A leucine lodged in a loop, among a proline, an isoleucine and a phenylalanine, marks this site on proline iminopeptidase from the Telluria group. Around that greasy stretch lie a histidine and several charged side chains. All structures and binding effects described here are calculated, and none has been measured.

Target sequence: MDQGITAPLRFGLSERIIQSLTEVFSRFPEVEEVLVHGSRATGGYKPHSDIDLAVIAPAMTEREFSRLWNMLDDLPILFKLDVVLFEQVTRPALKQNIQDKGVPLYRRADLDQPGPGEPGDPGRTGTVR

Starting binder, an 81-residue helical miniprotein: SYSEIEKKIKDHLEKTIPLFKDLKSVFLNKDGTFKEEPDPGDAKILDEEMEKVLKDPEYRKAFLKLKKLVHELSEEEKKKQ

In silico complex, binder last:
């Protein structure tokens, strides 16, 4: 009956690591979504496993992707980040794995929405008290 | 090789006490062997290590050396596949 009282971590990563990643992604309007794939998406990861990321960004240029990659590489994250631009993936097995097993880490559409931890307070116009 | 890199990681973790006191348990069992699976508390330890890296230049230097070794381990693991 213990259904996550100790709240399983997303991808075996702390919220601070996830926030560091998503902060970088948010600086690039061309990034529409980022999926975790590989062992951290399926749950078979080891203590040192890579963070495998597929960036969904159809309008992103090579120059912009290089900037994104450099910012991610500079983060104080112990694990190797294996980052691919999804639109440029040509290996069929990798593309299929990302499509079938990829789990959202970041979605640009979610930036303006209340997070799961917010109570959903719609009264920002009626709060003059 | 994979085992040579694991030994370097263990040596670095053990020789960099007290900087890596808590971080050691992310990689190693109490008996000094490498863990096969992560523990639930590991992510909190890693999160706290990010703070130390940001605030302490000596810690950051030791961390970057560890990071390089972890990346080398990843590359060796890929060759086994």
């Amino acid at each position: 009956m213990d259904q996550g009282i100790t709240a399983p971590l997303r991808f075996g990563l702390s919220e601070r690591i996830i926030q560091s990643l998503t902060e970088v992604f948010s600086r690039f309007p061309e990034v529409e979504e980022v999926l975790v794939h590989g062992s951290r998406a399926t749950g078979g990861y080891k203590p040192h496993s890579d963070i495998d990321l597929a960036v969904i960004a159809p309008a992103m240029t090579e120059r912009e992707f290089s900037r994104l990659w450099n910012m991610l590489d500079d983060l104080p994250i112990l694990f190797k980040l294996d980052v691919v631009l999804f639109e440029q993936v040509t290996r069929p097995a990798l593309k299929q794995n990302i499509q079938d097993k990829g789990v959202p880490l970041y979605r640009r559409a979610d930036l303006d929405q209340p997070g799961p931890g917010e109570p959903g307070d719609p009264g920002r116009t009626g709060t003059v008290r | 090789s994979y085992s040579e890199i694991e030994k370097k990681i263990k040596d670095h973790l053990e020789k960099t006490i007290p900087l890596f006191k808590d971080l050691k348990s992310v990689f190693l069992n109490k008996d000094g062997t490498f863990k096969e699976e992560p523990d639930p508390g590991d992510a909190k330890i890693l999160d706290e290590e990010m703070e130390k890296v940001l605030k302490d230049p000596e810690y950051r230097k030791a961390f970057l050396k560890l990071k390089k070794l972890v990346h080398e381990l990843s590359e060796e693991e890929k060759k086994k596949q």

Mutations always belong to the binder. Each step is compared with the template, the best design so far.

## Step 1

Problem: What does L54K, in helix 3, do to the starting design?

Solution: Predicted binding is essentially unchanged, and the template stays. Leu54 rests against the target's Pro76, whereas lysine finds no lasting partner. That hydrophobic contact appears dispensable.

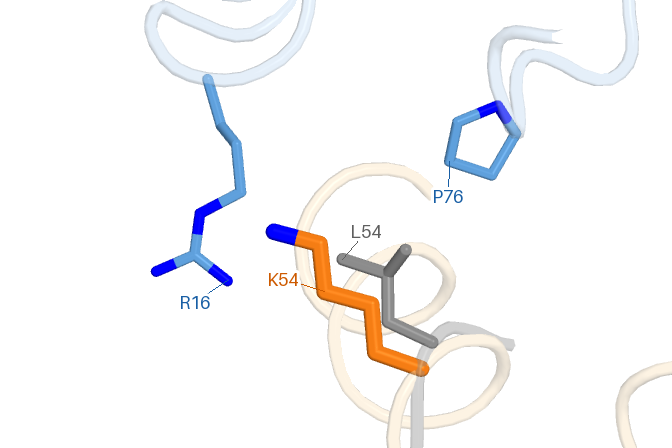
L54K beside target Arg16 and Pro76, with the old side chain gray, the new one orange and target residues blue. These views use one predicted model apiece and draw its polar contacts as dashes; the description keeps to bonds found in a majority of the models.

## Step 2

Problem: What happens when L54K is combined with I45V and S74D?

Solution: The trio is predicted to stabilize the complex and becomes the template. Residue 45 makes no steady target contact before or after, and Lys54 now lies against target Pro76. In helix 4, Ser74 gives up a hydrogen bond to target Asp50, and the new aspartate fits against His48, Ser49 and Asp50 despite the like charge. Binder His71 gains a hydrogen bond to Asp50, while binder Leu46 reaches target Leu78. These gains may outweigh contacts lost elsewhere, but no single mutation can take the credit.

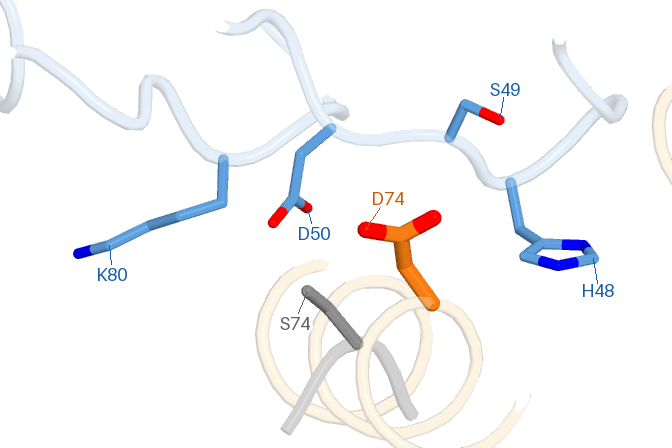
S74D with target His48, Ser49, Asp50 and Lys80.

## Step 3

Problem: How does K54Y compare with the template's lysine?

Solution: Tyrosine is predicted to bind worse, so Lys54 remains. Both side chains touch target Pro76, and the contacts do not explain the difference. A rigid ring may fit here less easily than a flexible chain.

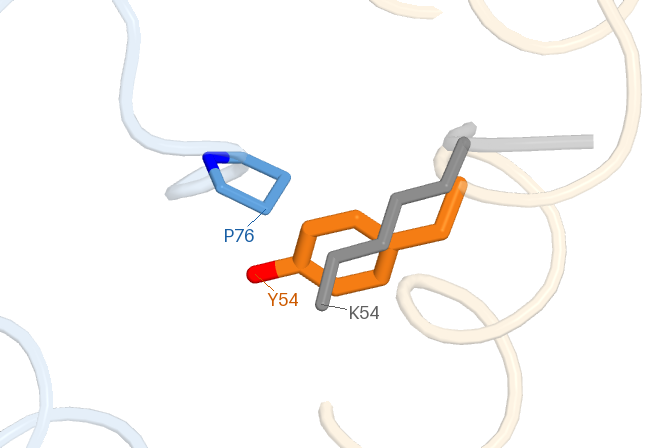
K54Y next to target Pro76.

## Step 4

Problem: V53L adds a single carbon in helix 3. What follows?

Solution: It is predicted to destabilize the complex greatly and is discarded. Leucine meets target Pro76 as valine does, but binder Ala43 loses touch with target Ser14. The extra bulk may nudge the helix out of place.

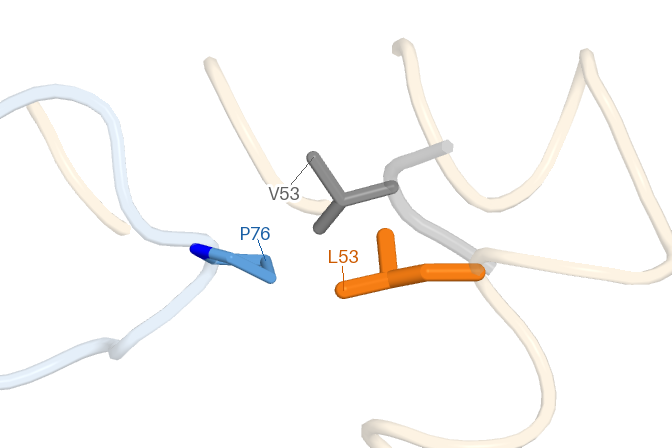
V53L next to target Pro76.

## Step 5

Problem: What do R60E, D74Q and E77Q do together in helix 4?

Solution: The variant is predicted to bind far worse and is dropped. In the template, Arg60 forms a salt bridge with the target's Asp74, the binder's own Asp74 sits against target Asp50, and Glu77 grazes target Lys46 and His48. The variant has no reliably modelled position. Reversing the charge at 60 is a plausible cause, though it is not isolated.

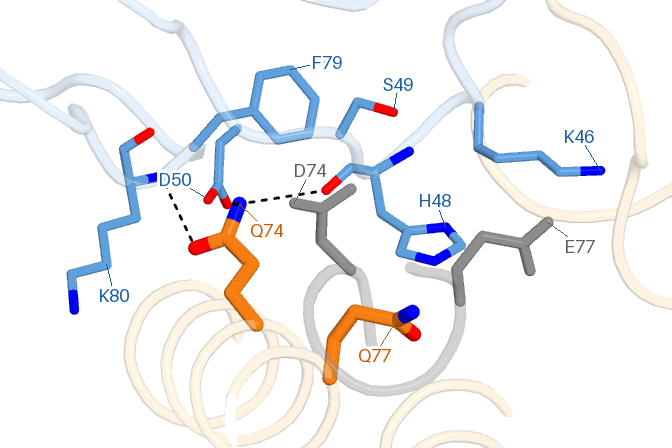
D74Q and E77Q with target Lys46, His48, Ser49, Asp50 and Lys80.

## Step 6

Problem: What comes of P38Y, E51D and E77Q?

Solution: A large destabilization is predicted, so the template stands. Pro38, in a binder loop, nestles against target Tyr45, Lys46 and Pro47; tyrosine meets His48 instead, and the binder shifts. Asp51 lacks the salt bridge that Glu51 makes with target Arg16, perhaps because it is shorter. Gln77 loses an already faint contact.

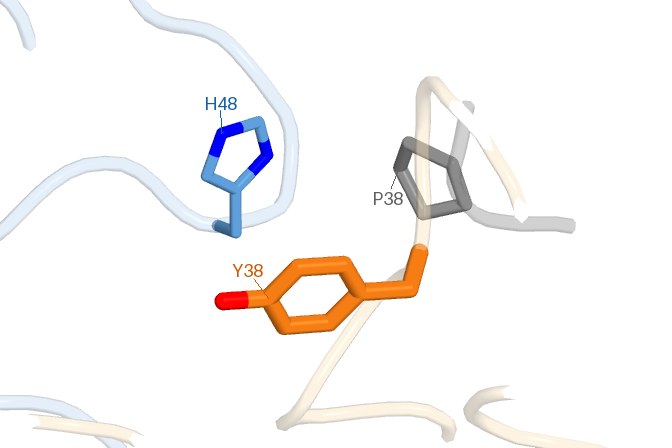
P38Y near target His48, with the old binder laid onto the new pose.

## Step 7

Problem: What is the effect of H71D alone, in helix 4?

Solution: The design is predicted to bind much worse, and His71 is retained. Histidine hydrogen-bonds to target Asp50 and leans on Lys80. Aspartate keeps only the Lys80 contact. The likely trouble is that a carboxylate cannot donate that hydrogen bond and adds negative charge near Asp50.

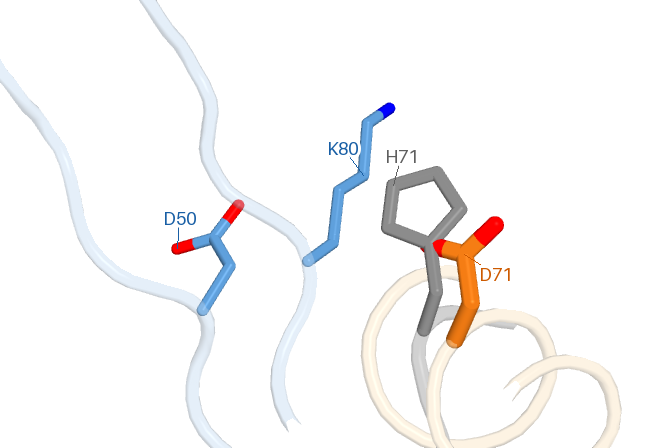
H71D with target Asp50 and Lys80.

## Step 8

Problem: How do L23E, F63Y and E75D fare?

Solution: They are predicted to destabilize the complex severely and are set aside. In the template, Leu23 brushes target Leu78, Phe63 covers Pro76, Ile77 and Leu78, and Glu75 sits near target Asp50. The variant's placement is uncertain. A new charge and a hydroxyl near the greasy loop could both be costly.

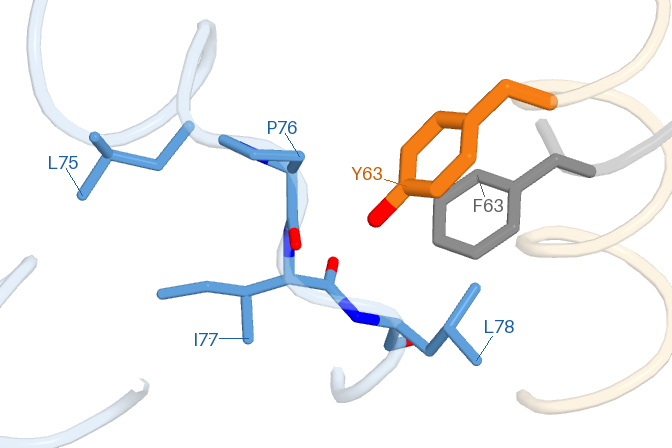
F63Y with target Leu75, Pro76, Ile77 and Leu78.

## Step 9

Problem: What results from P40Q, A43M and E77A?

Solution: Predicted binding is far worse, and none is kept. Residues 40 and 77 only skim the target before and after. In helix 3, Met43 adds target Leu9 to alanine's contact with Ser14, but the binder's Phe27, Pro38 and Met50 lose target His48, Lys46 and Ile17, respectively. The larger side chain may disturb the wider fit.

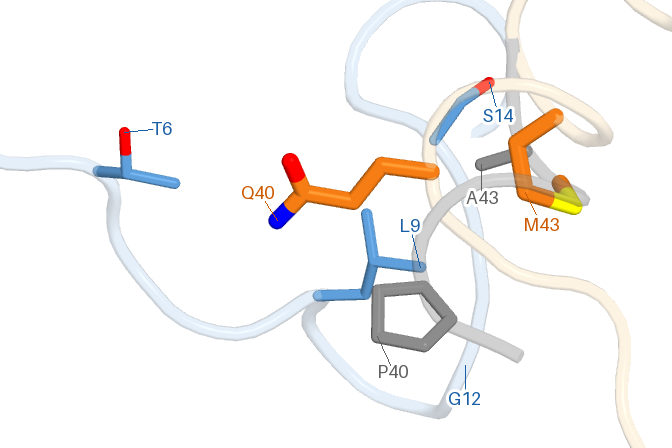
A43M and P40Q with target Thr6, Leu9, Gly12 and Ser14.

## Step 10

Problem: What do F27L, M50Q and D74G change?

Solution: The set is predicted to bind much worse and is rejected. Phe27 in helix 2 spans target Pro47, His48 and Leu78, whereas leucine just reaches His48. Gln50 keeps methionine's contact with target Pro76 but loses Ile17. Gly74 gives up target Ser49 and Asp50, and binder His71 loses its hydrogen bond. Thinner packing and a helix-loosening glycine may all contribute.

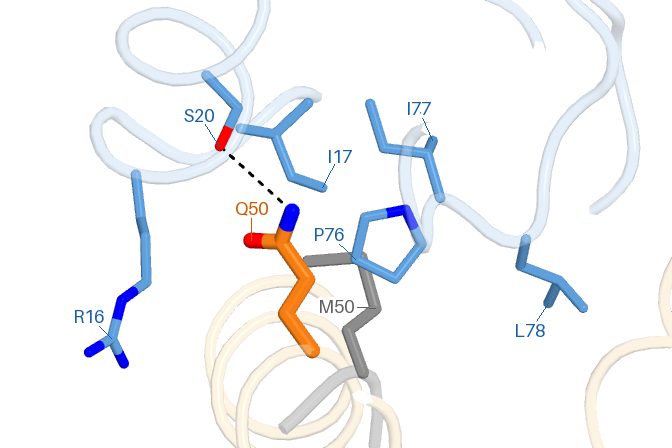
M50Q with target Arg16, Ile17, Ser20, Pro76, Ile77 and Leu78.

## Step 11

Problem: What happens with H12F in helix 1 and F20A in helix 2?

Solution: The pair is predicted to bind better and forms the new template. Neither position holds a steady target contact, before or after. Binder Lys78 gains a salt bridge to target Asp82, while Met50 loses target Ile17. The benefit may come indirectly, through how the binder's helices fit together.

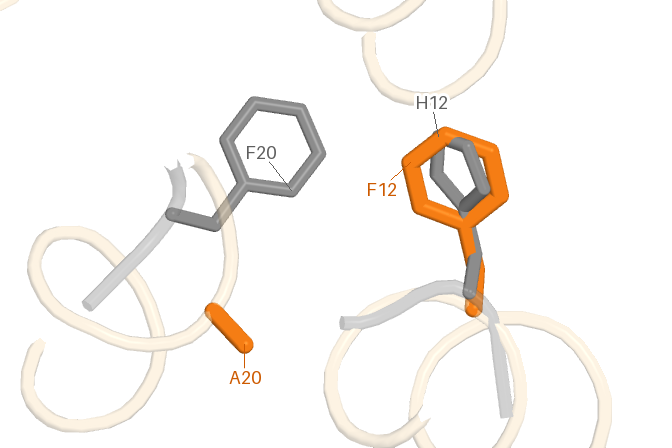
H12F and F20A, with no target residue close enough to draw.

## Step 12

Problem: What does I17K do in helix 2?

Solution: It is predicted to stabilize the complex and joins the template. Neither isoleucine nor lysine engages the target, and several contacts elsewhere lapse, including the new bridge to target Asp82. The contacts therefore leave this gain unexplained.

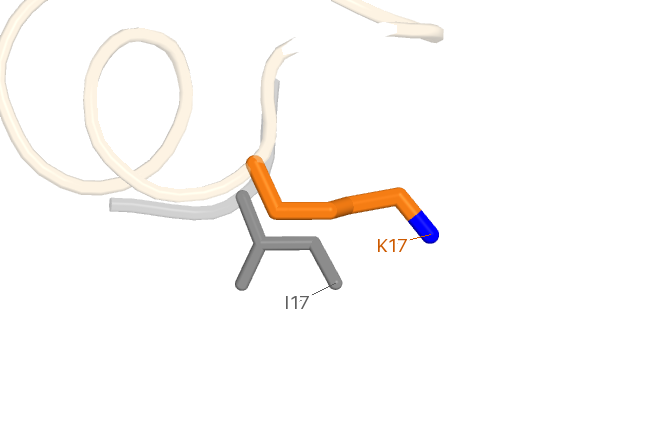
I17K, with no target residue near enough to be shown.

## Step 13

Problem: What follows from L66V together with D74S, both in helix 4?

Solution: The complex is predicted to be much less stable, so the template holds. Val66 still touches target Leu78, with a shorter side chain. Ser74 regains its hydrogen bond to target Asp50, while binder His71 loses its own, reversing the exchange in step 2. Asp50 may be better served by histidine, but L66V could also be responsible.

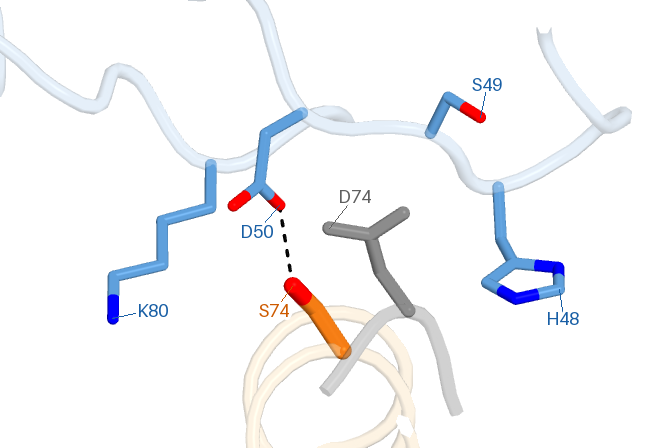
D74S with target His48, Ser49, Asp50 and Lys80.

## Step 14

Problem: How does A43L fare alongside H71D?

Solution: This pair is predicted to bind far worse and is not adopted. Ala43 lightly touches target Leu9 and Ser14, and His71 bonds to target Asp50; the variant settles into no dependable arrangement. H71D is heavily penalized alone in step 7, so the effect of Leu43 stays unknown.

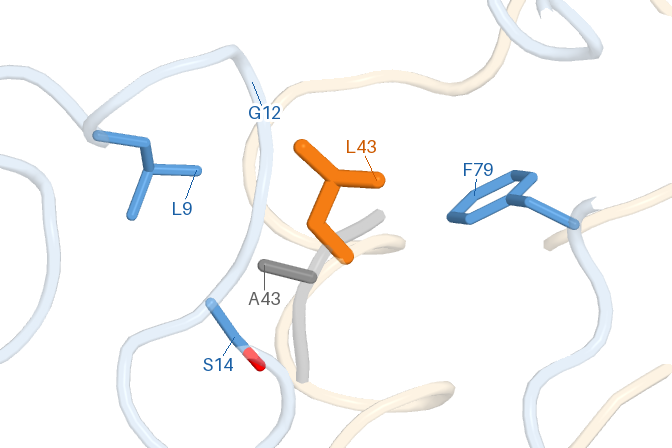
A43L with target Leu9, Gly12, Ser14 and Phe79.

## Step 15

Problem: What do Y2W and F63D do?

Solution: They are predicted to destabilize the complex sharply and are discarded. Tyr2 in helix 1 only grazes target His48, but Phe63 lies across Pro76, Ile77 and Leu78. The new contacts cannot be placed with confidence. Trading that ring for a charge on a nonpolar surface is the likelier cause.

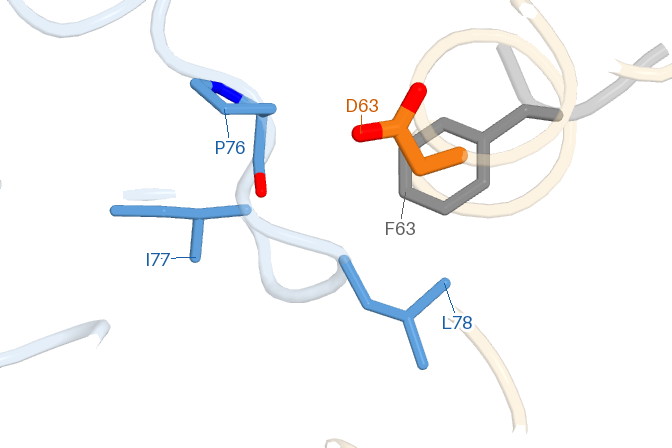
F63D with target Pro76, Ile77 and Leu78.

## Step 16

Problem: What is the outcome of E51Y with L66Y?

Solution: Much worse binding is predicted, and the template is unchanged. Glu51 pairs with target Arg16 and Leu66 presses on target Leu78, while the variant yields no trustworthy model of the complex. Tyrosine cannot form the salt bridge at 51 and may be too bulky at 66.

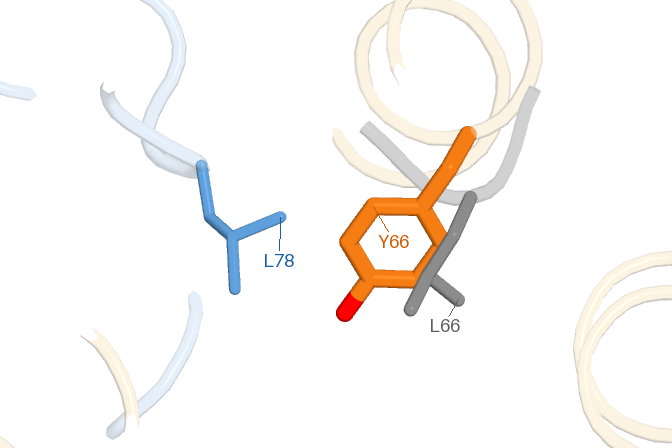
L66Y beside target Leu78.

## Step 17

Problem: What does K67E do in helix 4?

Solution: The reversal is predicted to destabilize the complex strongly, so Lys67 stays. Lysine lies along target Leu78 and hydrogen-bonds to the backbone of Ile77. Glutamate keeps the packing but cannot donate to a backbone carbonyl, which probably explains much of the loss. The salt bridge from binder Arg60 to target Asp74 also disappears.

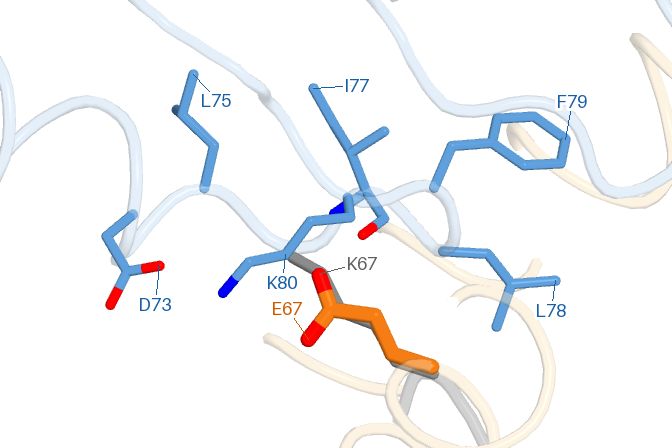
K67E with target Asp73, Leu75, Ile77, Leu78, Phe79 and Lys80.

## What the target wants

The best design is the template from step 12, carrying H12F, I17K, F20A, I45V, L54K and S74D. It is predicted to bind far better than the start, with a confidently modelled interface.

Final sequence: SYSEIEKKIKDFLEKTKPLAKDLKSVFLNKDGTFKEEPDPGDAKVLDEEMEKVKKDPEYRKAFLKLKKLVHELDEEEKKKQ

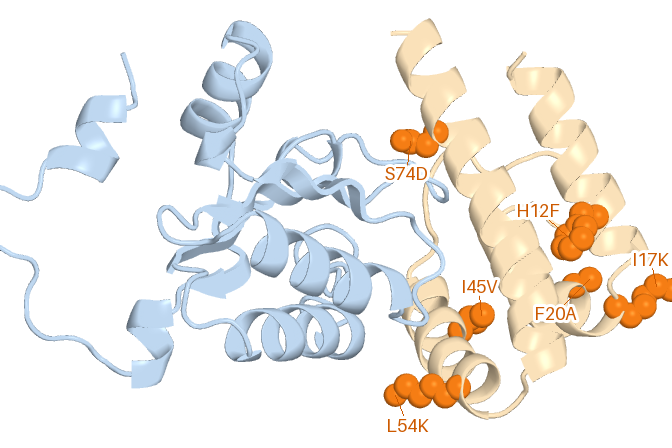
The final complex, with the target pale blue, the binder pale orange and side chains that differ from the start as orange spheres.

The predictions favor a close hydrophobic fit around target Pro76, Ile77, Leu78 and Phe79, supplied by the binder's Phe27, Leu46, Met50, Val53, Phe63 and Leu66. They also favor hydrogen-bond donors at binder positions 67 and 71: lysine for the target's Ile77 backbone and histidine for its Asp50. Single mutations give the clearest support for Val53, Lys67 and His71.

Around this core, the favored design pairs binder Glu51 with target Arg16 and binder Arg60 with target Asp74, and sets Pro38 against the target's Tyr45 to Pro47. It also keeps aspartate at binder position 74, despite the nearby target Asp50. These preferences are less certain, because each position changes only in combination with others.

The predictions disfavor acids at binder positions 67 and 71, a larger side chain at 53, tyrosine at 54 and, more tentatively, polar replacements for Phe63. Positions away from the interface also deserve attention, since mutations there improve predicted binding without touching the target.